Client: The target is a DUF503 domain-containing protein from a Planctomycetota bacterium: MLIAALQLELAIPWAMSLKDKRRAVKGLKERIRHRFKASTAEVGDLDLWRSAIIGVVLVGTDARVLEGCCRKIVDYVEEFPNARLEDFALEII

The starting antibody Fv, numbered sequentially along each chain, is: VH: EVQLQQSGAELVKPGASVKISCKASGYTFTRSKINWVKQSRGKSLEWIGYIFPLLGYTNYNQRFKGKATLTVDKSSSTAYIQLNSLTSEDSAVYYCARGIFKNGEVKEYWGQGTSVTVSS VL: DIVMTQTTSSLSASLGDRVTISCRASQDLLIFLNWYQQKPDGTVKLLLYYAPSLESGVPSRFSGSGSGTDYSLTISNLEPEDIATYYCQQTYSKTRTFGGGTKLEIK

The two are predicted to dock like this:
């Protein structure tokens, strides 16, 4: 059993409150869960309104397949209109 | 100290290819995106694309698809741009730049630029 | 592509002056806008990001403002080292674009 831990680092420079940030990323979290069958949560920068770190976890049996899924998730996030993907990290355990 | 050192100037013939290197030093290479920017003589800066070293994930300006190929070599902490089927319109200075995003803040480091001259 | 317009291509000022450089976008950028300085020797550096945010080590005489489609860079108390060309760049869209640049000269 392999676990992919993907960390998405997002900028929301227009946000004026934590509520603005949560609204900006709410749809993204839900779409990742639905489209990719992934456990998804905000895991960092929780008290910063212009930055969000989103954790995404996938389970599988093949590291190359998991990397491919993570590439598709990154593709999806790059098109998201209300936040910008500035960096990401990936570990397969 | 973080530095991006680019390879030297290139004088090449039309139809040839060239590969420009951008070597990172001063710390660990595996995070952050590396951008490539073109500037023709007397013209503005033009964004070519970026690469994330971790997965080799690339995002290209549509105008440079087929012209430019971005790669990395993690073992040498070096990013590359390859330019194919060169014409006089490809004569320019090419820059690499590393962007770092942390705690909502941005920092960027730029290479010194590499001049490519395409002459017949 | 988002078109970035810097209508002033060249600008002359005296040491100690306050100058403002304008940048207009063809659509709302949600303050995803950077300012770059390019020295005559070709050296490029980021001055400001997300419109008003100063990169570390950039002097406080540089400031940025604006929102939506209209942005500006202000340089107060001009110094000789400020001789450069200044570019705006939007990072709102997947395809980044630069303005045409504003060349600043000291009288």

Consultant: The structures and effects I describe come from computational prediction, and real binding may differ.

Client: Is heavy-chain L55K an upgrade for binding?

Consultant: No, it's a predicted downgrade. In CDR-H2, leucine nestles against target E67, R71, F88 and L90, with a backbone hydrogen bond to R71. Lysine keeps only L90, probably because its charge suits this largely nonpolar patch poorly.

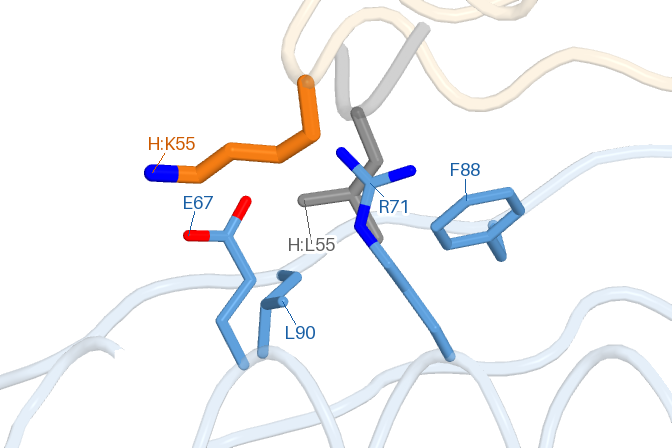
Heavy-chain L55K near target E67, R71, F88 and L90, with the old side chain gray, the new orange and target residues blue. Only one of the repeated predictions is pictured each time, with dashes for its possible hydrogen bonds; the text counts only contacts that most of the models share.

Client: Would light-chain K94L compromise the hold on the target?

Consultant: Unlikely; the predicted hold stays about the same. This CDR-L3 position trades a salt bridge with target E79 for contact with E78, so that bridge seems dispensable.

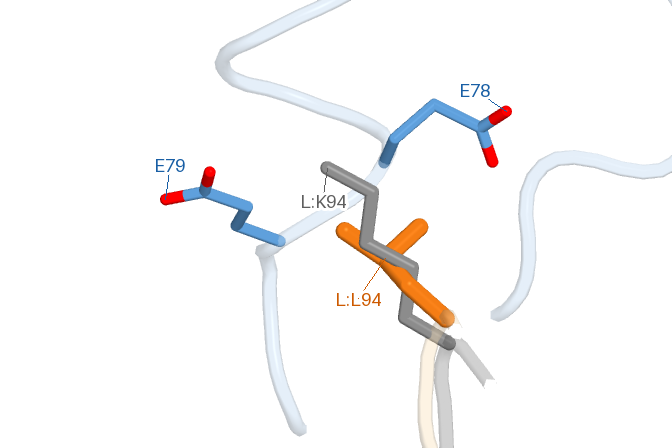
Light-chain K94L near target E78 and E79.

Client: How should heavy-chain F101V rank against the working design, still our starting sequence?

Consultant: Below it in predicted binding. The CDR-H3 phenylalanine covers target E9, L10, A11, S51 and E86. Valine reaches only E86 and appears too small for this stretch of sheet.

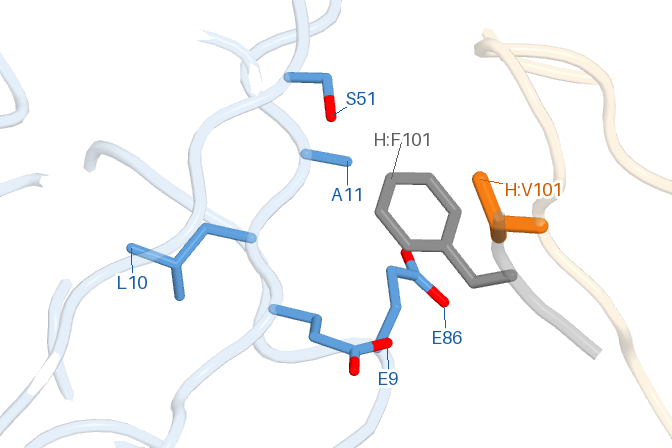
Heavy-chain F101V near target E9, L10, A11, S51 and E86.

Client: What's your verdict on heavy-chain Y57F with light-chain Y92D?

Consultant: A predicted hindrance. In CDR-H2, F57 still touches target D75 but loses tyrosine's hydrogen bond to it and the V74 contact. In CDR-L3, D92 keeps the backbone hydrogen bond to target R84, replacing ring contact with a salt bridge. Either substitution could be responsible.

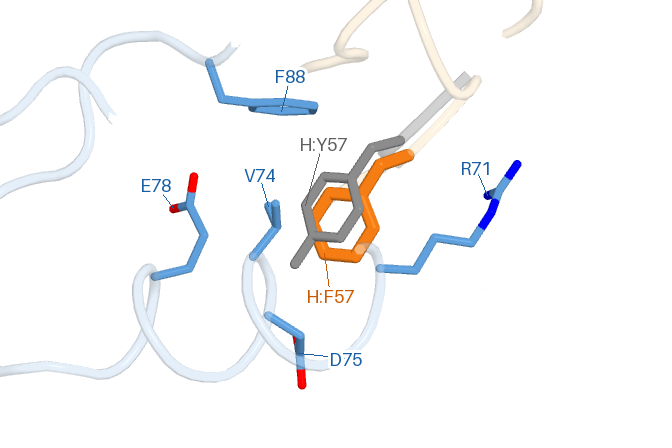
Heavy-chain Y57F near target R71, V74, D75, E78 and F88.

Client: Would light-chain I31L outcompete the working design?

Consultant: Plausibly yes, by prediction, so it becomes the working design. This CDR-L1 residue keeps target P13 and lets go of W14, while neighboring light-chain F32 gains target A83. The loop may settle better without isoleucine's branch near the backbone.

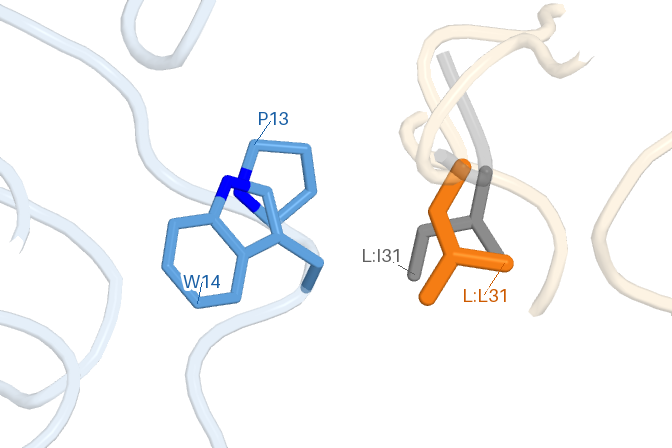
Light-chain I31L near target P13 and W14.

Client: Is heavy-chain N103D an upgrade?

Consultant: No, the prediction is a sideways move. The CDR-H3 asparagine only grazes target D45, L48 and S51. Aspartate puts like charge near D45, while heavy-chain K33 gains a hydrogen bond to target L85's backbone. These effects may cancel.

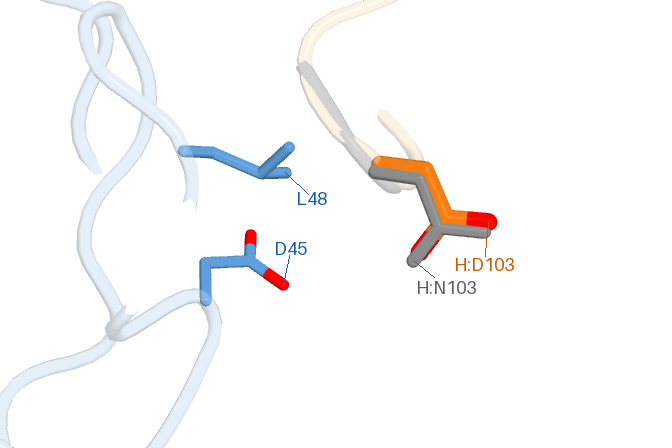
Heavy-chain N103D near target D45 and L48.

Client: Would light-chain F32Y compromise the hold?

Consultant: Yes, a looser hold is expected. Tyrosine keeps target P13, A83 and R84, adding W14 and hydrogen bonds to the A11 and R84 backbones. However, heavy-chain K33 and F52 lose target E86, and heavy-chain Y57 loses E78. Accommodating the hydroxyl may shift the wider interface.

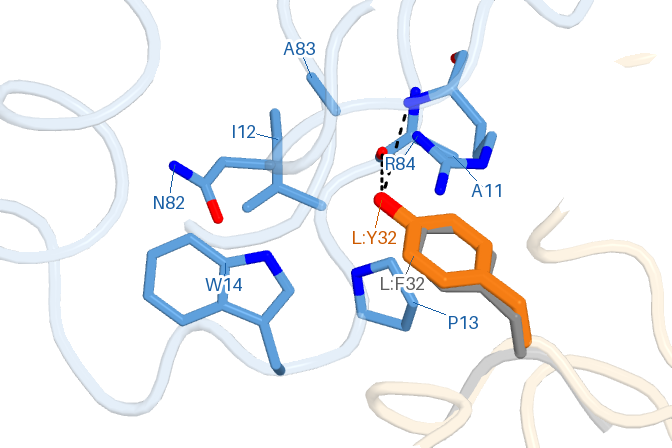
Light-chain F32Y near target A11, P13, W14, A83 and R84.

Client: Where does heavy-chain Y57W rank?

Consultant: Level with the working design in predicted binding. Tryptophan leaves target D75 and E78, keeps V74, and spreads over E67, C70, R71, F88 and L90. That broader coverage may offset losing the D75 hydrogen bond and heavy-chain contacts with target E86 and D87.

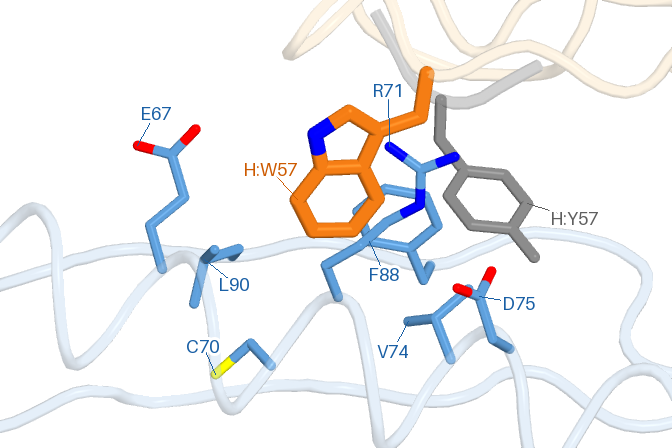
Heavy-chain Y57W near target E67, C70, R71, V74, D75, F88 and L90.

Client: Is light-chain L31Y a help or a hindrance?

Consultant: Neither, the prediction suggests. Tyrosine extends leucine's contact with target P13 to W14 and M16. Since isoleucine also touched W14, reaching further along this loop seems to earn little.

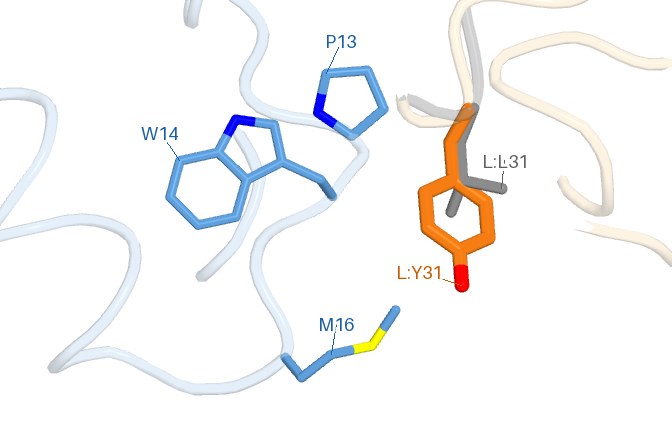
Light-chain L31Y near target P13, W14 and M16.

Client: Would heavy-chain S32G with light-chain K94R outcompete the working design?

Consultant: Yes, it's predicted to, and both carry forward. In CDR-H1, glycine retains serine's backbone hydrogen bond to target D87. Arginine's broad charged tip bridges target D75 as well as E79, which could suit that acidic helix, but neither substitution can be credited alone.

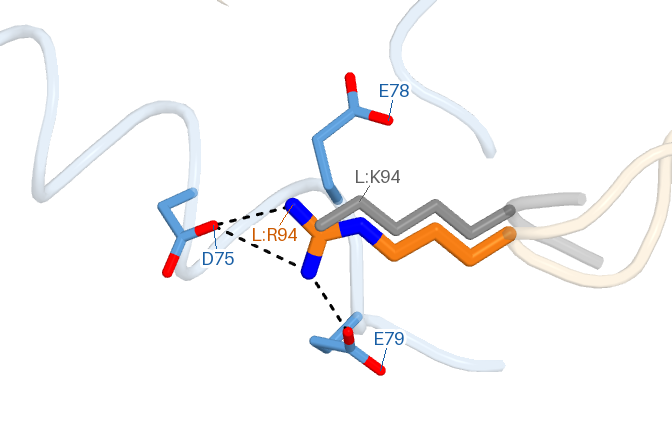
Light-chain K94R near target D75, E78 and E79.

Client: Is heavy-chain L54V an upgrade?

Consultant: Yes, a predicted upgrade, and it joins the working design. This CDR-H2 residue keeps target F88 and A89 but releases L90. Heavy-chain Y57 gains target F88 and light-chain R94 gains E78, so the shorter side chain may let the antibody sit closer.

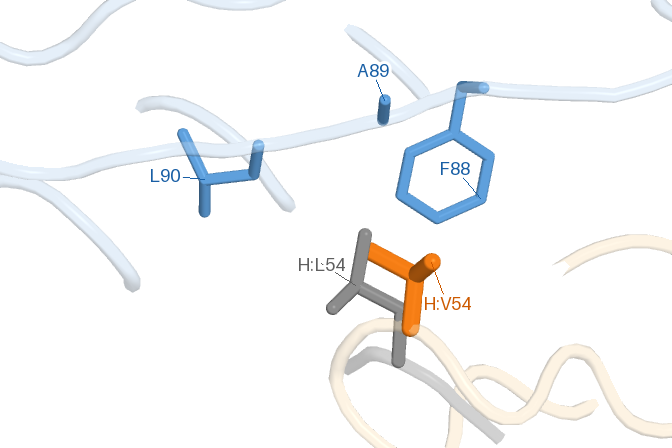
Heavy-chain L54V near target F88, A89 and L90.

Client: Would heavy-chain F101G compromise the hold?

Consultant: Yes, the modelled hold weakens. Glycine gives up the ring's coverage of target E9, L10, A11 and E86, leaving only glancing contact. Together with valine's result, this suggests the position needs bulk.

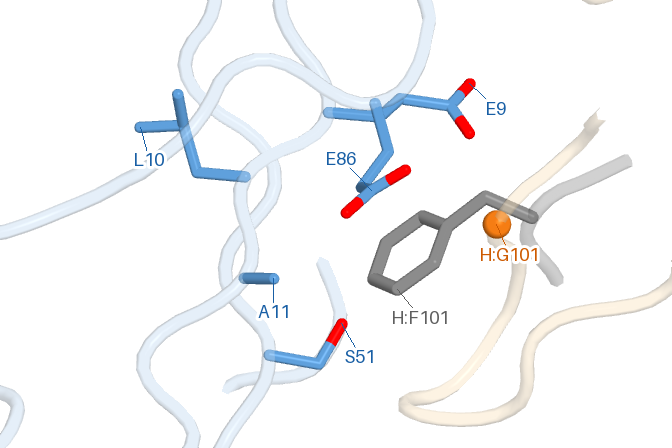
Heavy-chain F101G near target E9, L10, A11, S51 and E86.

Client: How does heavy-chain G99H rank?

Consultant: About level in predicted binding, so glycine stays. It has no stable target contact from CDR-H3, whereas histidine hydrogen-bonds to target E86. That acid already pairs with heavy-chain K33, so another partner may add little.

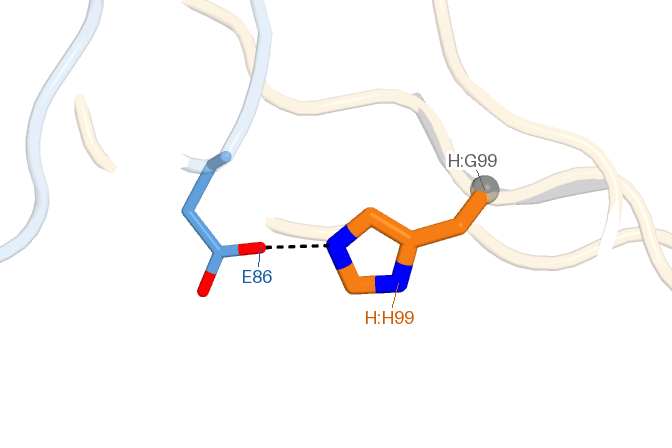
Heavy-chain G99H near target E86.

Client: And your verdict on heavy-chain R31K?

Consultant: Neither help nor hindrance is expected. Lysine preserves this CDR-H1 position's salt bridges with target E9 and D87, losing only the A89 contact. Either positive side chain seems adequate.

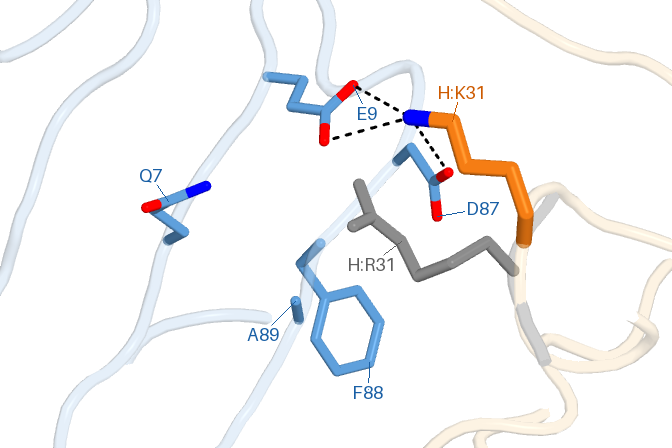
Heavy-chain R31K near target Q7, E9, D87, F88 and A89.

Client: Would heavy-chain R31W with heavy-chain L55V outcompete the working design?

Consultant: No, it's predicted to lose. Tryptophan forfeits the bridges to target E9 and D87, merely brushing D87. Valine retains target R71, F88 and L90 but loses E67. The missing charge is a plausible cause, though the two effects can't be separated.

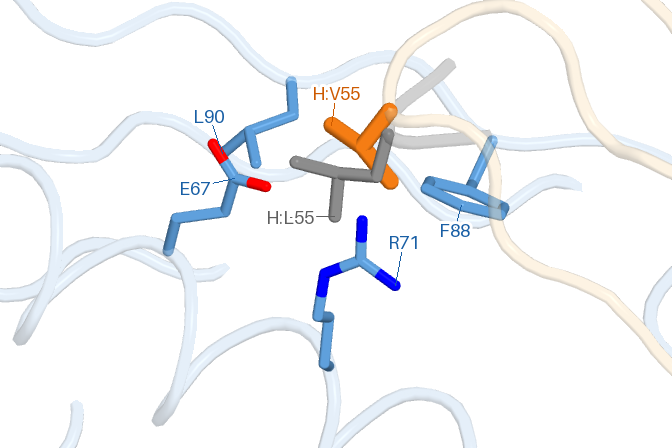
Heavy-chain L55V near target E67, R71, F88 and L90.

Client: Is heavy-chain V54Y with heavy-chain L55D an upgrade?

Consultant: No, it's a large predicted downgrade. Tyrosine leaves target F88 and A89 for L90, hydrogen-bonding to its backbone. Aspartate gains a salt bridge with target R71 and keeps F88, but loses E67 and L90. Heavy-chain Y57 and light-chain R94 also lose target E78. Added bulk, charge in a nonpolar patch, or both may be responsible.

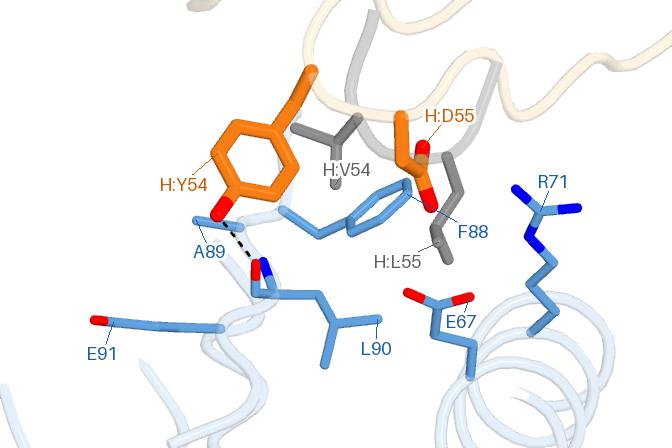
Heavy-chain V54Y and L55D near target E67, R71, F88, A89, L90 and E91.

Client: Which design comes out best overall?

Consultant: The one carrying heavy-chain S32G and L54V with light-chain I31L and K94R. Its predicted binding is far better than the start's, and its interface is modelled with confidence.

Its sequence is: VH: EVQLQQSGAELVKPGASVKISCKASGYTFTRGKINWVKQSRGKSLEWIGYIFPVLGYTNYNQRFKGKATLTVDKSSSTAYIQLNSLTSEDSAVYYCARGIFKNGEVKEYWGQGTSVTVSS VL: DIVMTQTTSSLSASLGDRVTISCRASQDLLLFLNWYQQKPDGTVKLLLYYAPSLESGVPSRFSGSGSGTDYSLTISNLEPEDIATYYCQQTYSRTRTFGGGTKLEIK

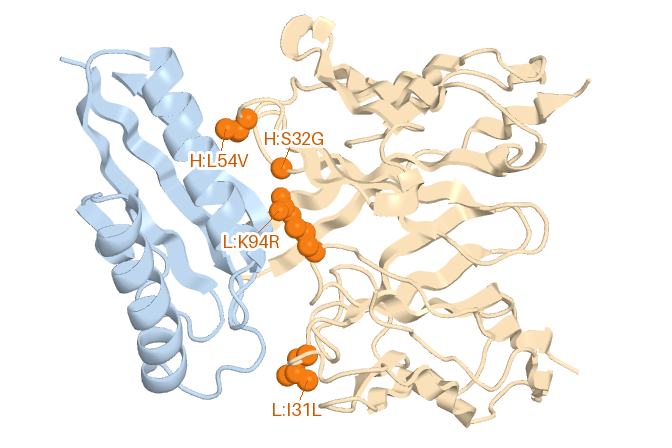
The final complex, with the target pale blue, the binder pale orange and side chains that differ from the start as orange spheres.

Client: What does this target want from a binder?

Consultant: The predictions favor nonpolar coverage bordered by complementary charge. On the heavy chain, that means bulky F101 over the target's E9 to A11 strand, leucine at 55 between target R71, F88 and L90, and compact valine at 54. Position 57 accepts tyrosine or tryptophan. Arginine or lysine at 31 meets target E9 and D87, while K33 pairs with E86.

On the light chain, they favor leucine or tyrosine at 31 and phenylalanine at 32 against target P13. Arginine at 94 faces the acidic helix, though its predicted benefit appears only alongside heavy-chain G32.

They argue against shrinking heavy-chain F101, putting charge at heavy-chain 55, or adding a hydroxyl to light-chain F32. A new hydrogen bond or salt bridge is not enough to expect tighter binding, especially when existing contacts are lost in exchange.